# Mutational analysis of a nanobody against an ABC-type bacteriocin/lantibiotic exporter

The target was an ABC-type bacteriocin/lantibiotic exporter from Cyanophyceae.

Target sequence (possibly a single domain): MHPAWAGAGGNWPAIDEVADARVVRQESEFSCAAACAEMLLQERGIDVTQAIIEQVTGVPIAPGMLASALNQFDPDTSGQWKGGFLDLPRATEWQVVEILNNTGLWAAVFWEVGARIGHMVIVEGLDRRGYILILDPWEGTRYRMKKEDFLQYWNLTGVYWSLG

Starting nanobody sequence: QVQLVESGGGSVQPGESLRLSCQASGRNARLLSMAWYRQAPGKQRELVARIKLLGSTHYGDSAWGRFTISRDNTRNTVYLQMTSLNVEDTAVYYCNGMRAAEDNWMIFFEYWGRGTQVTVSS

A model of the two together, with the target as the first chain:
């Protein structure tokens, strides 16, 4: 059982949750997005801390604001970071997940009933059973989610790399 | 500013079927998630089924195998087809909806309908 995110309730099922020192732990209750941004940049070899990212974006951060900050720090001109709703017409939600998994690490925003503010996590792809691999900044943990549980809590928004 | 209006409730005998509808109206009535919850007297409100904008569904334990949720995005309407009803299904059924704020997709607005009574009795 996940601890409640500030106002979010955080009750999604996590499988085999373990602390992992390589997962960036959020520094405050509202820093999940900045910690996720730090992880996205680290995967690309860019060393920018969540504290520096928050100086640009504020707390809590909109997904679109996070994408703008990532583009400021990421020198790669072959594409850009995007944030918001995914507008892939005629795709099922799972097809969208599969497409995003092919972009590299991406960030998903979870929501549950009663929450005012979502919680951002990093999706690392799928394991061999098709479970979704999550890096969660709340306590700096790594875990898996079944497809059906992920689709229950994912709110169709996130941050991802888009080739130009 | 979004209003959810349920319809289709009523009294039926065990074994019969009902179809509930909930229409969202108002500004920004295109909801990311629509759901049915129910509350029987003396019990906590429980999820019956949820369907998201792109069609993914989740069913609560009480609905498994007997109920089907669907939505019509052109009409901003969600449906709950209930079959093989029994007395334990007697409850007020509430429509629920959620949208994200347009300028901050980490902030959410949640809406509830007033509910529609479903009564299953001989």
């Amino acid at each position: 059982m996940h601890p409640a995110w500030a106002g979010a309730g955080g009750n999604w099922p996590a499988i085999d949750e373990v602390a992992d020192a390589r997962v960036v732990r959020q520094e405050s209750e509202f820093s999940c997005a900045a910690a996720c941004a730090e992880m996205l940049l680290q995967e690309r070899g860019i060393d920018v801390t969540q504290a520096i990212i928050e100086q640009v974006t504020g707390v809590p951060i909109a997904p679109g604001m996070l994408a703008s900050a990532l583009n400021q720090f990421d020198p790669d001109t072959s594409g850009q970071w995007k944030g918001g709703f995914l507008d892939l017409p005629r795709a099922t939600e799972w097809q969208v997940v599969e497409i995003l998994n092919n972009t590299g690490l991406w960030a998903a925003v979870f929501w549950e009933v009663g929450a005012r503010i979502g919680h951002m996590v990093i999706v690392e792809g799928l394991d061999r059973r098709g479970y979704i691999l999550i890096l969660d900044p709340w306590e700096g943990t790594r875990y898996r989610m079944k497809k059906e549980d992920f689709l229950q809590y994912w709110n169709l928004t996130g941050v991802y790399w888009s080739l130009g | 500013q979004v209003q959810l209006v349920e319809s289709g409730g009523g009294s039926v005998q065990p074994g019969e079927s009902l179809r509930l509808s909930c229409q969202a109206s108002g500004r920004n009535a295109r909801l990311l998630s629509m759901a049915w919850y129910r509350q029987a007297p003396g019990k906590q409100r429980e999820l019956v089924a949820r369907i998201k904008l792109l069609g993914s569904t989740h069913y609560g334990d009480s609905a498994w195998g007997r109920f089907t949720i669907s939505r019509d995005n052109t009409r901003n309407t969600v449906y709950l087809q209930m079959t093989s009803l029994n007395v334990e299904d007697t409850a007020v059924y509430y429509c629920n909806g959620m949208r994200a704020a347009e300028d901050n997709w980490m902030i959410f607005f949640e809406y509830w309908g007033r509910g529609t009574q479903v009564t299953v009795s001989s």

All structures and binding effects described here, however plausible, were computed rather than measured.

1. The first mutant was L32Y+L53P. In the starting design, L32 in CDR1 rested against target F85, and L53 in CDR2 grazed target L156. Predicted binding was reduced. Y32 reached target F85, N155 and L156 and hydrogen-bonded to the N155 backbone, while P53 made no lasting contact. Proline may have constrained CDR2 unfavorably, although this mutant did not separate the two mutations.

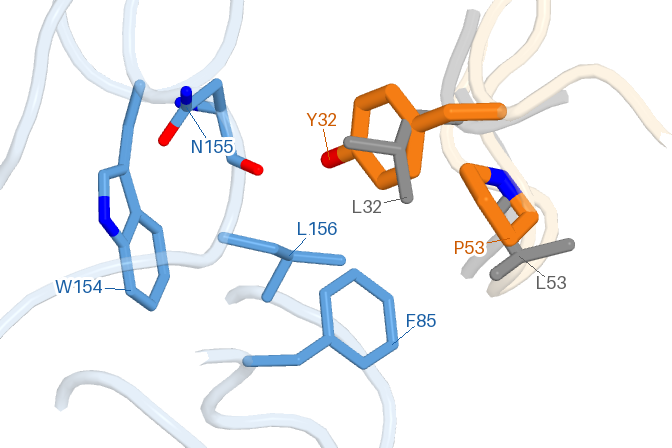
L32Y+L53P is shown with the old side chains in gray, the new ones in orange, and target F85, W154, N155 and L156 in blue. The close-ups each come from a single predicted structure, whose polar contacts are dashed; the text counts only contacts that most of the models share.

2. R50F+N104W replaced a CDR2 arginine that brushed target W111 and V113 and a CDR3 asparagine that lay against target A62. The pair came out behind in the prediction. W104 spread across target P60, I61 and A62, and F50 skimmed target Q152. Binder W105 exchanged target F85 for G158, suggesting that its bulkier neighbor had displaced it, though removing the arginine may also have mattered.

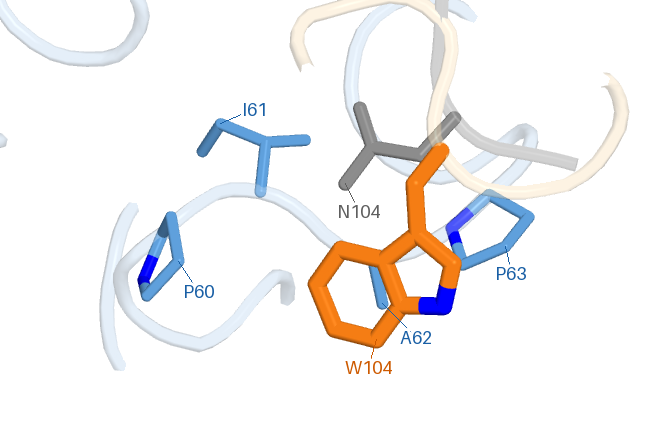
N104W is shown beside target P60, I61, A62 and P63.

3. S56W+E110K altered two hydrogen-bonding residues. S56 in CDR2 bonded to target E93, while E110 in CDR3 bonded to the target G114 backbone and lay against target W111 and V113. The result was a large predicted loss. The nanobody could not be placed reliably, so the new contacts were unknown. Crowding at position 56 and charge reversal at 110 were both plausible causes.

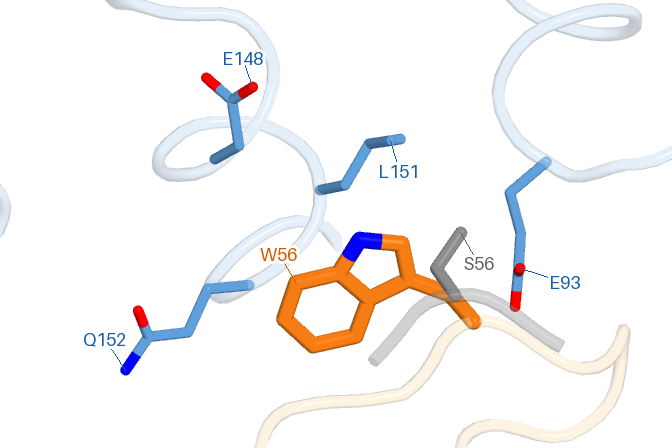
S56W is shown with target E93, E148, L151 and Q152.

4. R50Y+D103W put aromatic rings at two peripheral positions, where R50 had slight contact with target W111 and V113, and D103 in CDR3 with target A62. The combination was predicted to diminish binding. Y50 met target Q152 and hydrogen-bonded to its backbone, while W103 remained marginal. These contacts did not explain the loss.

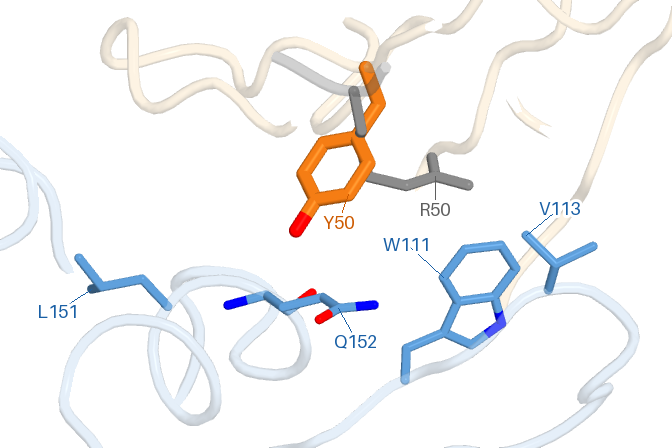
R50Y is shown among target W111, V113, L151 and Q152.

5. L54Y+F109L changed a CDR2 leucine seated against target E93 and L156 and a CDR3 phenylalanine that grazed target R116. Predicted binding was greatly reduced. Y54 kept the leucine's partners and added a hydrogen bond to target D87, whereas L109 had no persistent contact. The cause was not evident from the contacts, although F109 may have helped support the shape of CDR3.

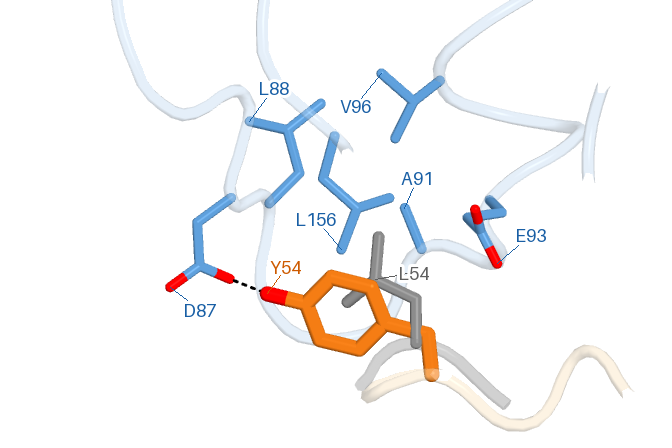
L54Y is shown with nearby target residues, including D87, E93 and L156.

6. K52A+W105P replaced two well-connected residues. K52 in CDR2 formed a salt bridge with target E93 and hydrogen bonds to the target L151 and W154 backbones. W105 in CDR3 touched target P63, G84, F85 and T157, and its backbone bonded to target N155. The mutant was predicted to be damaging. A52 touched only target E93, and P105 only target P63 and T157. The backbones of binder L53 and L54 gained bonds to target E93, apparently too little compensation for the lost interactions or the constraint of proline.

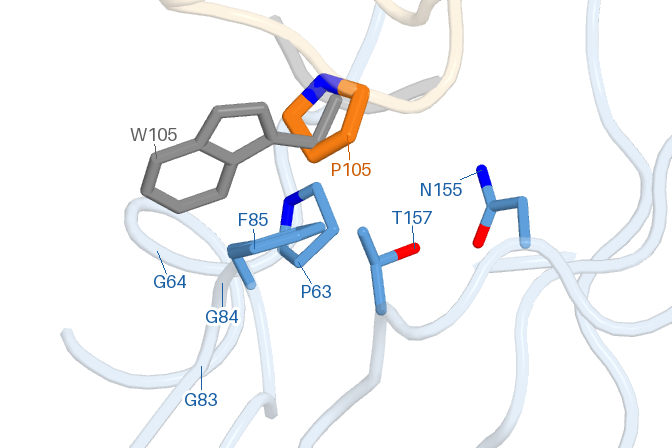
W105P is shown with target residues including P63, F85, N155 and T157.

7. E110R alone reversed the charge of the glutamate that contacted target W111, V113 and the G114 backbone. It came out far behind in the prediction. As with the mutant containing E110K, no dependable binding arrangement emerged. A positive side chain probably could not replace glutamate as a hydrogen-bond acceptor, and may have been repelled by nearby target R116.

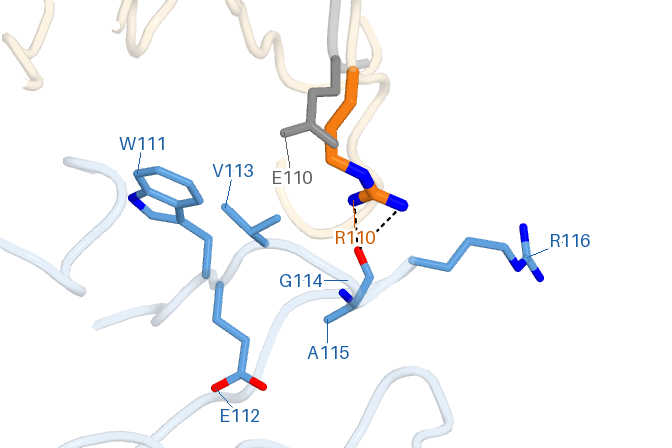
E110R is shown against the target segment from W111 to R116.

8. E110L made the same position nonpolar, removing the carboxylate that bonded to target G114. Predicted binding was reduced, though less severely than with arginine. L110 retained only target W111, and binder F108 lost its backbone bond to target R116. Hydrophobic contact alone therefore seemed insufficient to hold this part of CDR3 in place.

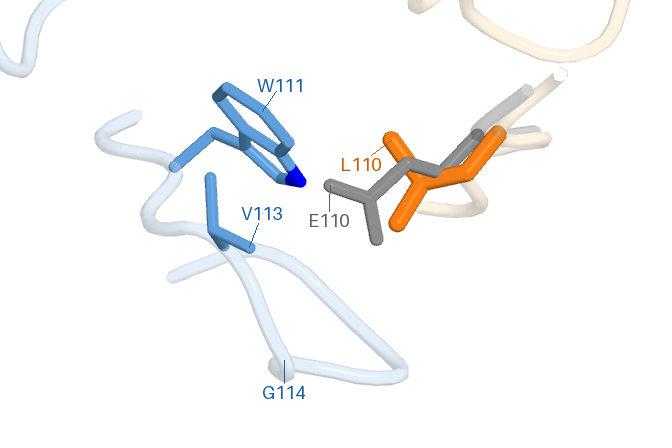
E110L is shown with target W111, V113 and G114.

9. I107K placed a positive charge at a CDR3 position that lightly touched target R116. A predicted loss followed, leaving the starting sequence as the working design. K107 only skimmed target R116 and I117. Repulsion from the arginine, or loss of a branched side chain that favors an extended backbone, may have been responsible.

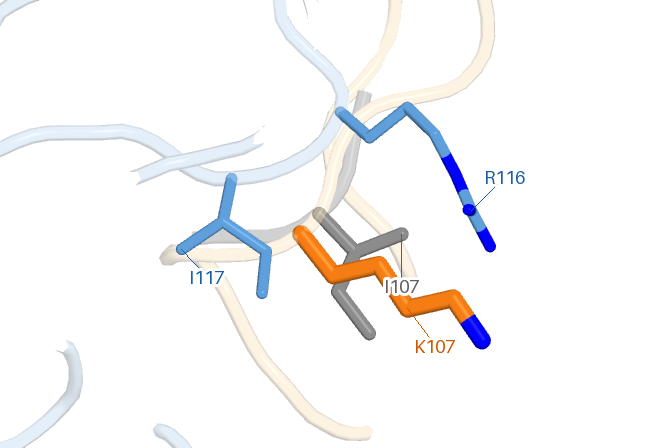
I107K is shown next to target R116 and I117.

10. W105E substituted glutamate for the tryptophan lying against target P63, G84, F85 and T157. Predicted binding was improved, and this mutant became the working design. E105 kept target P63, F85 and T157, along with the backbone bond to target N155. Elsewhere, binder F108 gained contact with target R116, and binder H58 lost its hydrogen bond to target Q152. The large ring appeared dispensable, but the contacts did not clearly account for the gain.

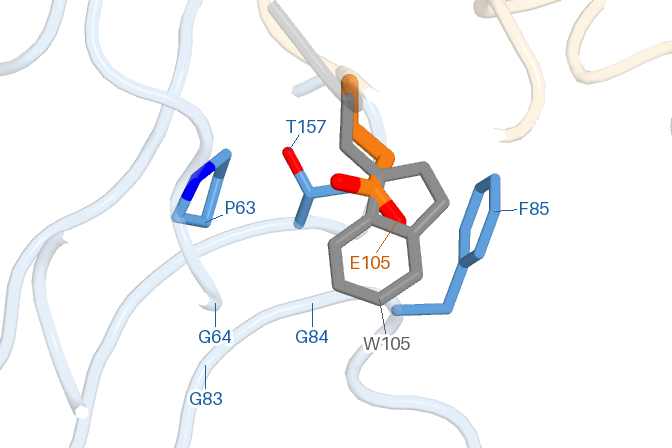
W105E is shown with target residues including P63, G84, F85 and T157.

11. L32Y was next made on its own in the working design, where L32 touched target F85 and N155. Predicted binding was essentially unchanged, and the mutation was not retained. Y32 kept target N155 and traded F85 for W111, apparently an even exchange. This pointed to L53P as the likelier liability in the first mutant, although the backgrounds differed.

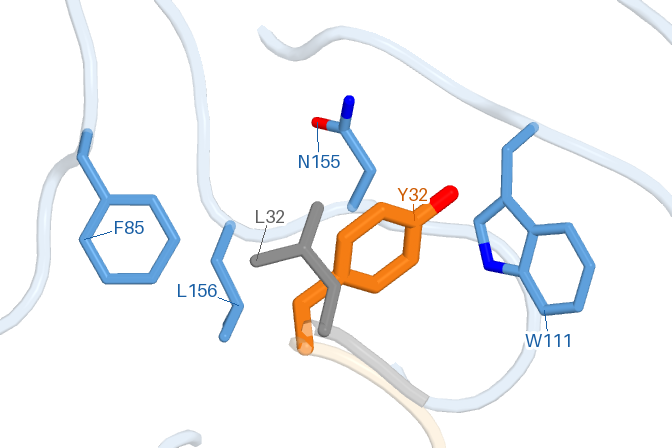
L32Y is shown with target F85, W111, N155 and L156.

12. R30N+K52Y replaced two salt-bridging residues. R30 in CDR1 paired with target D87 and rested on target F85, while K52 paired with target E93 and bonded to the target L151 and W154 backbones. The mutant was predicted to diminish binding sharply. N30 had no stable contact, and Y52 bonded to the target L151 and Q152 backbones. Binder S33 lost its packing against target W111, as did binder F108 against target R116. Losing both salt bridges, or accommodating the ring, may have outweighed new CDR2 backbone bonds to target E93.

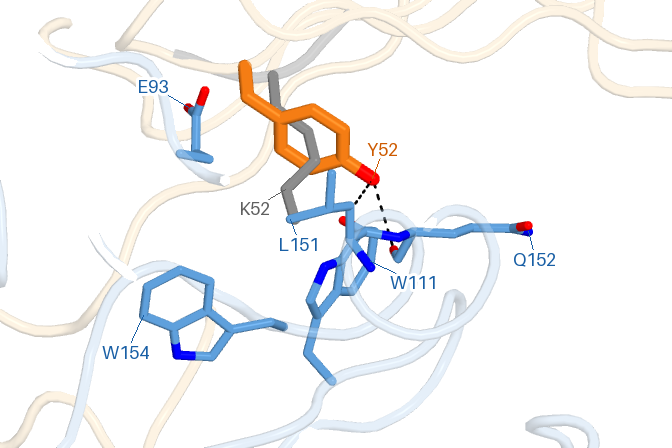
K52Y is shown among target E93, W111, L151, Q152 and W154.

13. L32S shortened the CDR1 side chain that lay against target F85 and N155. It came out behind the working design in the prediction. S32 was left with only a glancing contact with target F85. Since tyrosine had been tolerated, this position seemed to need enough bulk to reach the target surface.

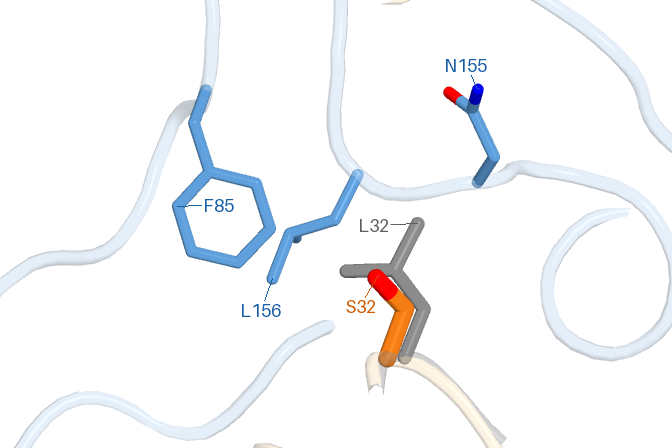
L32S is shown near target F85, N155 and L156.

14. K52Q+A101S changed the lysine linked to target E93, L151 and W154, together with a CDR3 alanine that had no consistent target contact. The pair was predicted to boost binding and was carried into the working design. Q52 bonded to the target L151 and Q152 backbones, and S101 stayed out of contact. The backbones of binder L53 and L54 gained bonds to target E93, and L54 reached target T92. The salt bridges from binder positions 30 and 52 disappeared, as did the E105 backbone bond to target N155 and F108's packing against target R116. Glutamine may have let CDR2 settle closer while keeping a polar anchor, but its effect was not isolated from that of A101S.

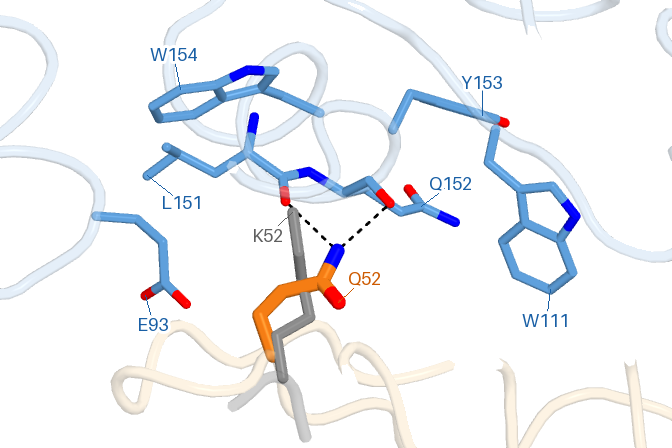
K52Q is shown with target residues including E93, L151, Q152 and W154.

15. R50I+L54N replaced an arginine at the fringe of target W111, V113 and Q152, and a leucine that contacted target T92, E93 and L156 and bonded to E93 through its backbone. The mutant was predicted to be highly damaging. No reliable complex was obtained. Loss of the leucine's nonpolar surface was a possible cause, but every mutant lacking R50 had also fallen behind, always with a second mutation present.

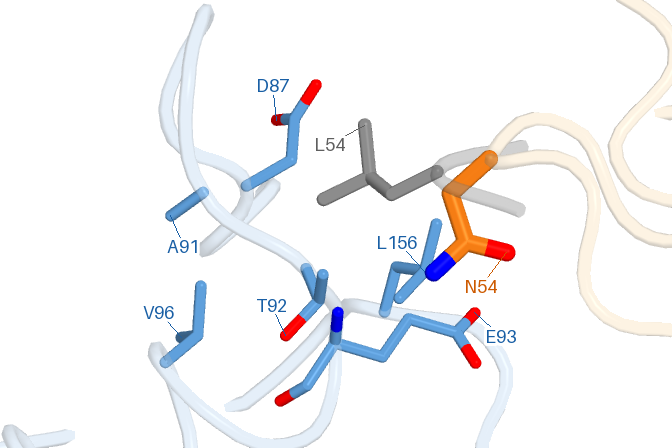
L54N is shown with target residues including T92, E93 and L156.

The best design was K52Q+A101S+W105E, which came out far ahead of the starting nanobody in the prediction and had a confidently modelled interface.

Final sequence: QVQLVESGGGSVQPGESLRLSCQASGRNARLLSMAWYRQAPGKQRELVARIQLLGSTHYGDSAWGRFTISRDNTRNTVYLQMTSLNVEDTAVYYCNGMRASEDNEMIFFEYWGRGTQVTVSS

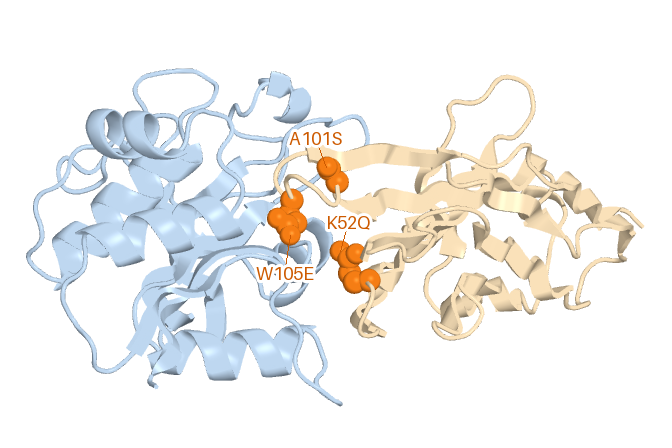
The final complex is shown with the target in pale blue, the nanobody in pale orange, and the side chains changed by K52Q+A101S+W105E as orange spheres.

Overall, the predictions favored a binder that engaged this target through both CDR2 and CDR3. In CDR3, the hydrophobic M106 and F108, which were never varied, together covered target P63, V109, W111, I117 and M120 and paired their backbones with target G118 and R116. Binder position 110 favored glutamate, which bonded to the target G114 backbone, and position 105 did better with glutamate than with tryptophan.

In CDR2, the favored arrangement had the backbone of residues 53 to 56 bonded to target E93, with leucines at 53 and 54 and a small polar serine at 56. A neutral glutamine at 52 bonded to the target L151 and Q152 backbones, and binder H58 also engaged Q152. In CDR1, position 32 needed a sizeable side chain such as leucine or tyrosine.

The predictions most directly disfavored a positive charge or leucine at binder position 110, lysine at 107 and serine at 32. Paired mutations argued more tentatively against proline at 53 or 105, replacement of R50 or L54, and new aromatic bulk in CDR2, even where it added contacts.